The starting design was an 80-residue minibinder set against a universal stress protein from Sphingobacteriaceae. All structures and binding effects described here came from computation rather than measurement.

Target sequence: MKTKNILIPTDFSLATLNCVSGFLDKNPGQKFRVTMVHFLQLSDSISELLMLSRRNRDYQHIGSEFEAEIDKLRKGYASQLESLHAEFFYGNTIAVFKNFLDHLEIDAILMLHGHTYAKLTENSVDPQLMVQRSGCLVHTISAPVKPVRVERAIRVSRQELVLL

Starting binder: GKKREYRQTFAFKLGGKNILVSVPPDELSEEYEKHLEEIFKEIYELVEKGESLEKISTIPYVKSVKVDGKKVNIKVDISN

In silico complex, binder last:
């Protein structure tokens, strides 16, 4: 069975991680390499190119809850996950994003439906435009509905995940 | 989180090229940041001067350079 490479935009919220388990459960017997990607703007200024090394510190904004949960997923889904990791992508054009997708050999992007991506830093960007313009196959998925004591009109997205 | 656990990919246009610099997980340190800054500076100078892109492979800590038309993919590793 050939492993499939998946990119999932993340703001390092648990919501973006929670969609991973749902996806894996719906694709039994399929192996994946999953990259959770945080999108950051990079200035075209030449002077700012010399400051790129300072971006090494951006990961300090990631909460321990995200790190603990990603470790749980690695262990709990080890039979389906060849890898699960997060990555920072610093780029400002569709062309460089397409190069990044090719570099990672991404087969599909999983977008979380209805999710408002929080900013980790002042340079964080919403992934929507780059993902939509990338030309990559995009699947829209729902966040799991958190339990409520009454079954009211809180709706789970019915968008079906398609086996890649 | 004091240890850098996440890969960073820096993607920019320079000298008509679409450049990716992939930086693997490593420990956060001032020495690491200094080396990375030197790498970016040397890349900038080589590309802006119109030097052969294969010379990027001579920059310390550069592990590979792949050139495909306007696409330039550079892997670095500052392991100490």
């Amino acid at each position: 069975m050939k492993t499939k490479n998946i990119l999932i935009p993340t703001d390092f919220s648990l919501a973006t991680l929670n969609c991973v388990s749902g996806f894996l459960d719906k694709n039994p017997g399929q192996k994946f390499r999953v990259t959770m990607v945080h999108f950051l703007q990079l200035s075209d200024s030449i002077s700012e190119l010399l400051m790129l090394s300072r971006r090494n510190r951006d990961y300090q904004h990631i909460g321990s809850e995200f790190e603990a949960e990603i470790d749980k997923l690695r262990k709990g889904y080890a039979s389906q996950l060849e890898s699960l990791h997060a990555e920072f992508f610093y780029g400002n054009t569709i062309a460089v994003f397409k190069n990044f997708l090719d570099h990672l050999e991404i087969d599909a992007i999983l977008m979380l439906h209805g999710h408002t991506y929080a900013k980790l830093t002042e340079n964080s960007v919403d992934p929507q435009l780059m993902v939509q313009r990338s030309g990559c196959l995009v699947h829209t998925i729902s966040a799991p509905v958190k339990p409520v004591r009454v079954e009211r009109a809180i709706r789970v997205s019915r968008q079906e995940l398609v086996l890649l | 989180g004091k240890k850098r656990e996440y890969r960073q990919t820096f993607a920019f246009k320079l000298g008509g090229k679409n450049i990716l610099v992939s930086v693997p997980p490593d420990e956060l340190s001032e020495e690491y940041e200094k080396h990375l800054e030197e790498i970016f500076k040397e890349i900038y100078e080589l590309v802006e001067k119109g030097e052969s892109l294969e010379k990027i492979s001579t920059i310390p800590y550069v592990k590979s350079v792949k050139v495909d038309g306007k696409k330039v993919n550079i892997k670095v590793d500052i392991s100490n």

The binder's first strand paired with the target's strand at F88 and Y90. On one side, binder F10, F12 and the first helix covered a largely nonpolar stretch from target L42 to S53. On the other, the binder's sheet met target V96, N99, F100 and H103.

Trial 1 changed A to L at position 11, K to N at 13, L to Y at 28 and E to K at 37. Predicted affinity was far lower. Binder L11 reached beyond target F89 and V96 to N99 and F100, while binder L20 lost F100, S22 lost its hydrogen bond to H103, and Y28 lost Y59. The leucine may have wedged the sheet away from the target, though no mutation was tested alone.

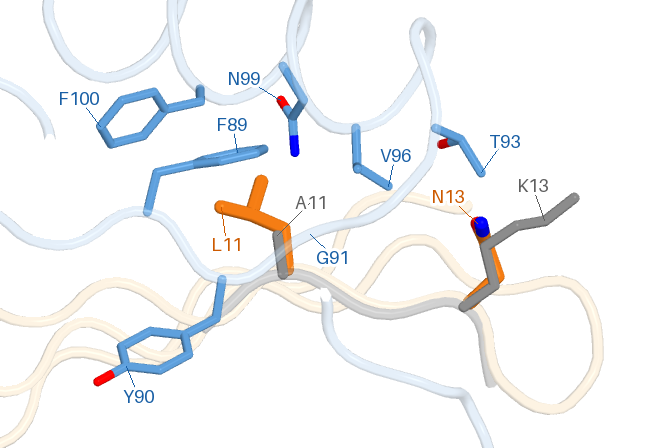
A to L at 11 and K to N at 13 near target F89, T93 and V96, with old side chains gray, new ones orange and the target blue. These views use one predicted model apiece and draw its polar contacts as dashes; the text goes by what most predictions agree on, which may be fewer bonds.

Trial 2 changed T to S at position 9 and E to Y at 33. The modelled interface improved, and this became the running best. Serine kept threonine's hydrogen bond to target E87 and its strand pairing. Binder Y33 exchanged a salt bridge with target R57 for contact with L52, S53 and N56, and binder F10 gained target L42. Either mutation could have helped the fit.

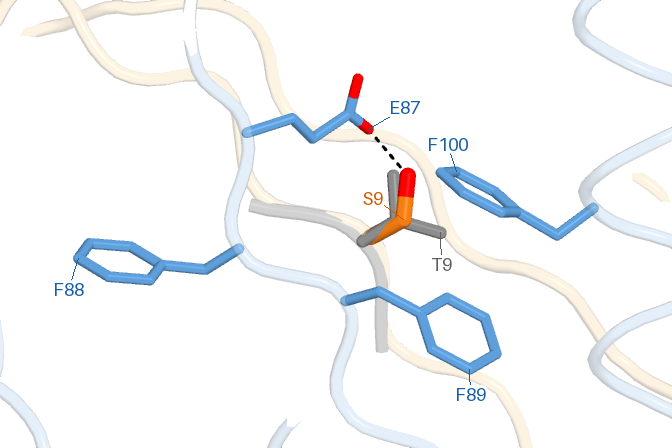
T to S at 9 beside target E87, F88 and F100.

In trial 3, A to G at position 11 and N to Q at 73 were predicted to strengthen binding, and both were carried forward. Glycine gave up contact with target F89 and V96 but kept the backbone pairing with Y90. The longer Q73 still hydrogen-bonded to target N99 and also reached H103, while binder V72 gained a backbone hydrogen bond to N99. Removing a methyl group plausibly let the sheet settle closer, although the glutamine may share the credit.

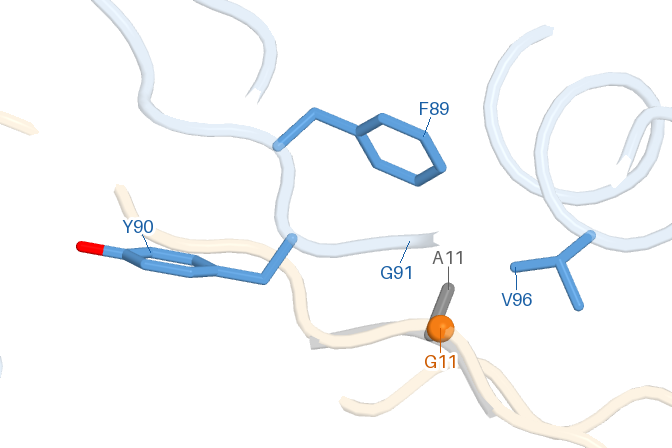
A to G at 11 facing target F89, Y90 and V96.

Trial 4 changed E to Q at position 37 and K to V at 41, leaving predicted affinity about the same. Binder E37 had lain along target L50 to L52 and hydrogen-bonded to L52 and S53. Glutamine bonded to the L50 backbone instead, and V41 sat more firmly against L50 than lysine had. Neither was kept.

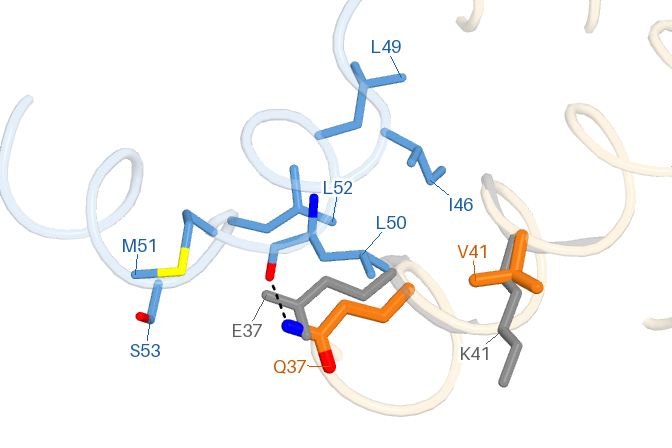
E to Q at 37 and K to V at 41 near target L50 to S53.

Trial 5, Y to F at position 6 with L to P at 28, gave neither a predicted gain nor a loss. Without its hydroxyl, binder residue 6 lost the hydrogen bond to target E67, but the ring stayed against A86 and F88 and traded I62 for Y59. Proline, like leucine, touched Y59. The hydroxyl appeared dispensable.

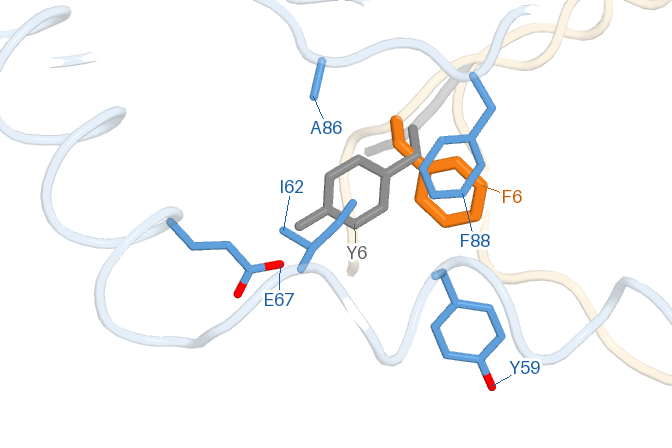
Y to F at 6 among target Y59, E67, A86 and F88.

Trial 6 changed Q to M at position 8 and E to K at 37. The design performed on a par with the running best in silico. Methionine kept target Y90 but lost F88. Lysine hydrogen-bonded to target S53 and the L50 backbone, suggesting that this uncharged stretch accepts a long polar side chain of either charge.

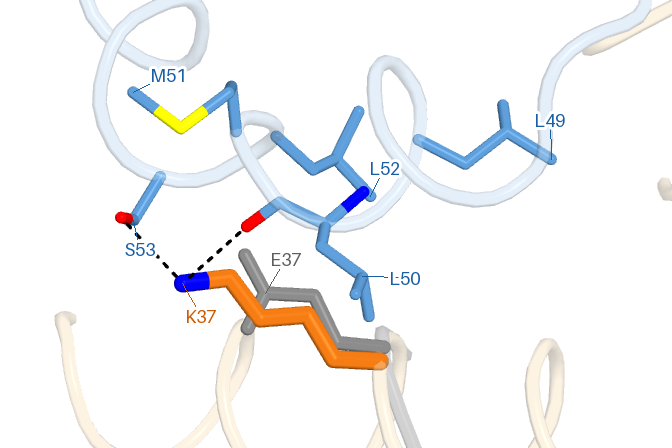
E to K at 37 beside target L50 to S53.

With K to P at position 13 and Y to E at 33, trial 7 left the modelled interface about as good as before. Proline, which has no amide hydrogen, lost the backbone bond to target D44, while glutamate restored the salt bridge with R57. Since this reversal was tolerated, tyrosine at 33 did not seem essential.

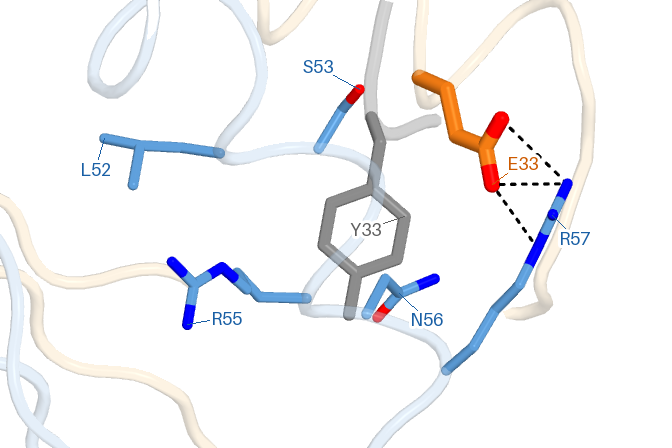
Y to E at 33 near target S53, N56 and R57.

Trial 8 changed F to H at position 10, K to G at 13, N to D at 18 and L to Y at 20. The result was a large predicted loss. The more polar H10 kept target L52 and Y90 but lost L42, and G13 lost the bond to D44. Binder D18 kept asparagine's contacts, whereas the bulkier Y20 lost target N99, and nearby S22 no longer bonded to H103. Poorer nonpolar packing on both sides of the paired strand was a plausible cause.

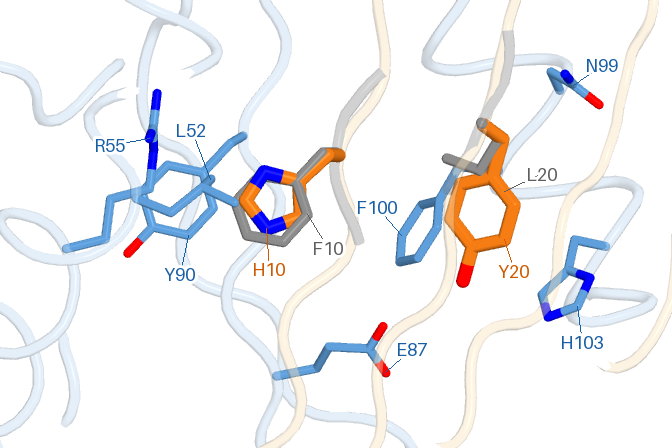
L to Y at 20 and F to H at 10 with target L52, Y90, F100 and H103.

Trial 9 changed R to P at position 4, F to E at 10, L to E at 28 and F to L at 40. The modelled interface deteriorated sharply. Binder P4 picked up target E67, but E10 retained only Y90, E28 left Y59, and L40 lost L52. Both phenylalanines had covered target L52, so uncovering it and placing a carboxylate among nonpolar residues probably contributed.

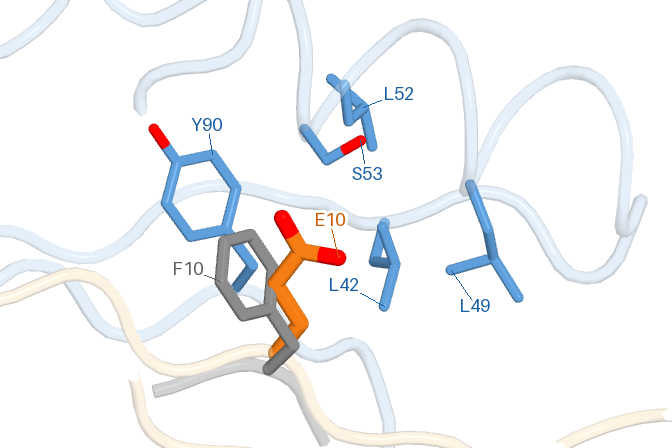
F to E at 10 near target L42, L52 and Y90.

Trial 10, R to M at position 4 and Y to I at 33, made little difference to predicted affinity. Binder R4 had lacked a consistent partner, whereas methionine nestled against target F66, E67, I70 and A86. Isoleucine shifted toward S53 and R54, and binder F10 lost L42. Gains at the edge may have offset losses nearer the center.

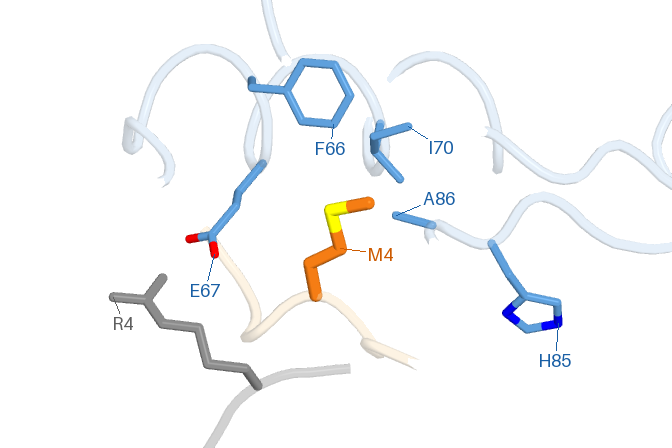
R to M at 4 near target F66, E67 and I70, with the old binder laid onto the new pose.

Trial 11 changed G to W at position 11 and K to W at 41. It underperformed badly in silico, and no binding arrangement could be modelled reliably. Binder K41 had only grazed target L50, but G11 lay within the paired strand, where an indole would probably find no room. That reading agreed with the leucine and glycine results, although W41 could also have contributed.

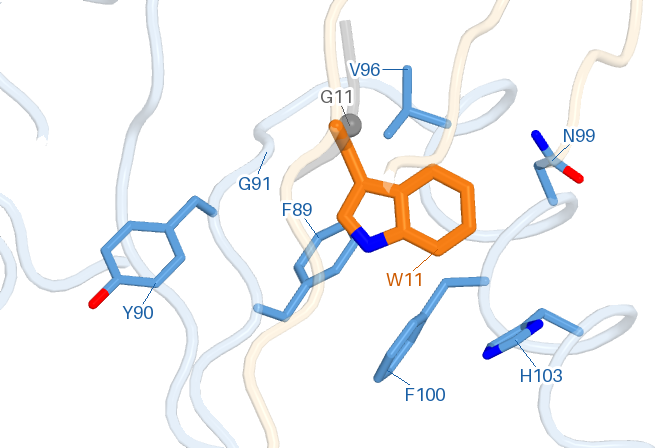
G to W at 11 with target F89, V96 and F100.

Trial 12 changed K to Y at position 2, G to K at 15, Y to H at 61 and D to K at 68. Predicted affinity was higher, and the design became the running best. Binder Y2 only brushed target E67, and positions 15 and 61 stayed clear of the target. K68 formed a salt bridge with target D102, taking over from binder K71, and Q73 gained a hydrogen bond to D102. Replacing an acid with a base near that aspartate was the likeliest explanation, though it was not isolated.

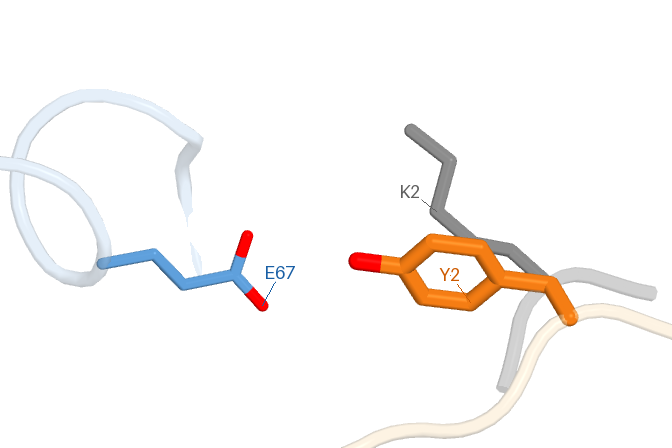
K to Y at 2 near target E67.

In trial 13, S to A at position 22 and L to I at 46 left predicted binding essentially unchanged. Alanine lost the hydrogen bond to target H103 but still touched it, and binder residue 46 remained outside the interface. Losing that bond was therefore unlikely to explain trials 1 and 8 by itself.

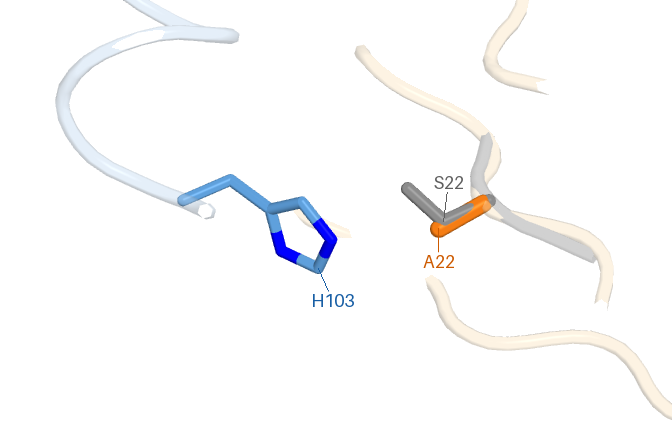
S to A at 22 beside target H103.

Trial 14 changed Y to K at position 2, F to E at 10, S to Q at 22 and Q to Y at 73. Together these were predicted to weaken binding greatly. The complex was too uncertain for new contacts to be read. Glutamate again replaced the ring that had covered target L42, L52 and Y90, and the larger residues at 22 and 73 may have crowded H103.

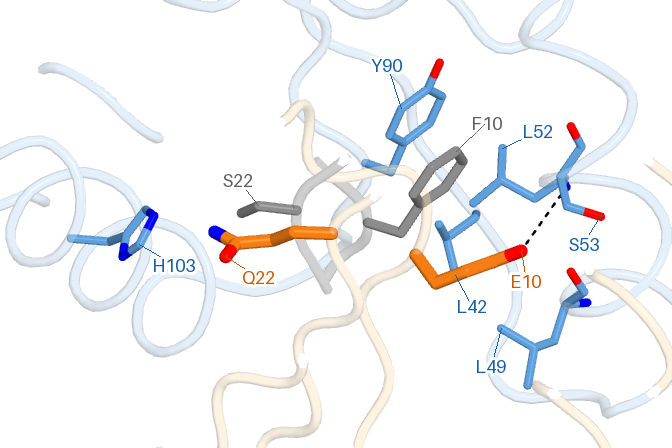
F to E at 10 and S to Q at 22 with target L42, L52, Y90 and H103.

Trial 15 changed E to Q at position 37 and F to R at 40, and predicted affinity was much lower. Both new side chains touched target L50, but neither held L52, and the hydrogen bonds from position 37 disappeared. Because Q37 had been tolerated in trial 4, suspicion fell on the charged arginine replacing a ring over leucine.

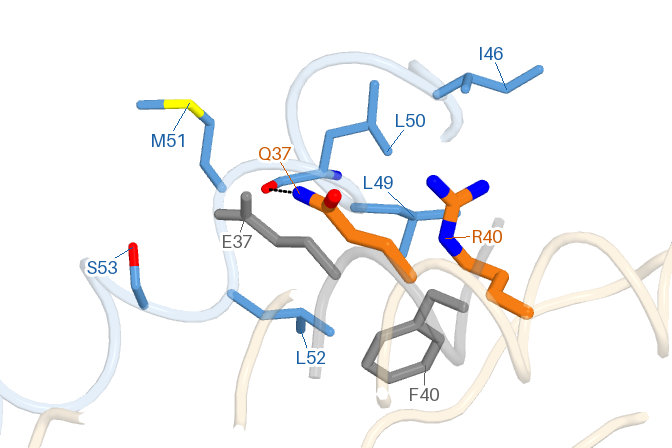
E to Q at 37 and F to R at 40 near target L50, L52 and S53.

The best design overall came from trial 12 and also carried the mutations of trials 2 and 3. It far outperformed the starting design in silico, with a confidently modelled interface.

Final binder: GYKREYRQSFGFKLKGKNILVSVPPDELSEEYYKHLEEIFKEIYELVEKGESLEKISTIPHVKSVKVKGKKVQIKVDISN

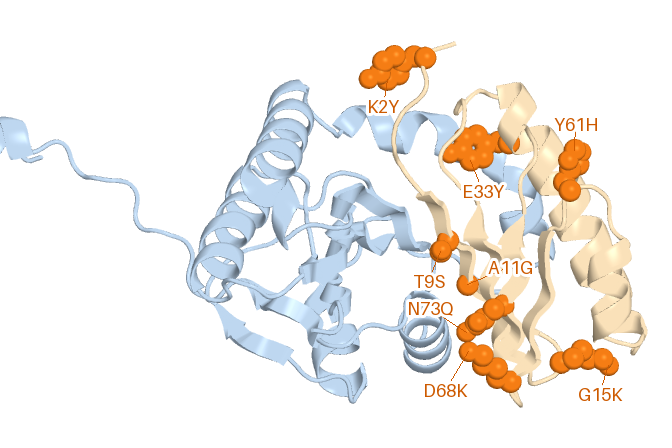
The final complex, with the target pale blue, the binder pale orange and side chains that differ from the start as orange spheres.

For this target, the predictions favor a binder strand paired along A86 to Y90, with a small hydroxyl residue at binder position 9 facing target E87 and minimal bulk at 11. They favor phenylalanines at 10 and 40 over target L52, and leucine at 20 against F100 and H103. Glutamine at 73 and lysine at 68 suit the polar rim of target N99, D102 and H103. Binder positions 4, 6, 13, 33 and 37 appear more forgiving. The changes to avoid, all inferred from combined mutations, are large side chains at 11 and polar or charged replacements at 10 and 40.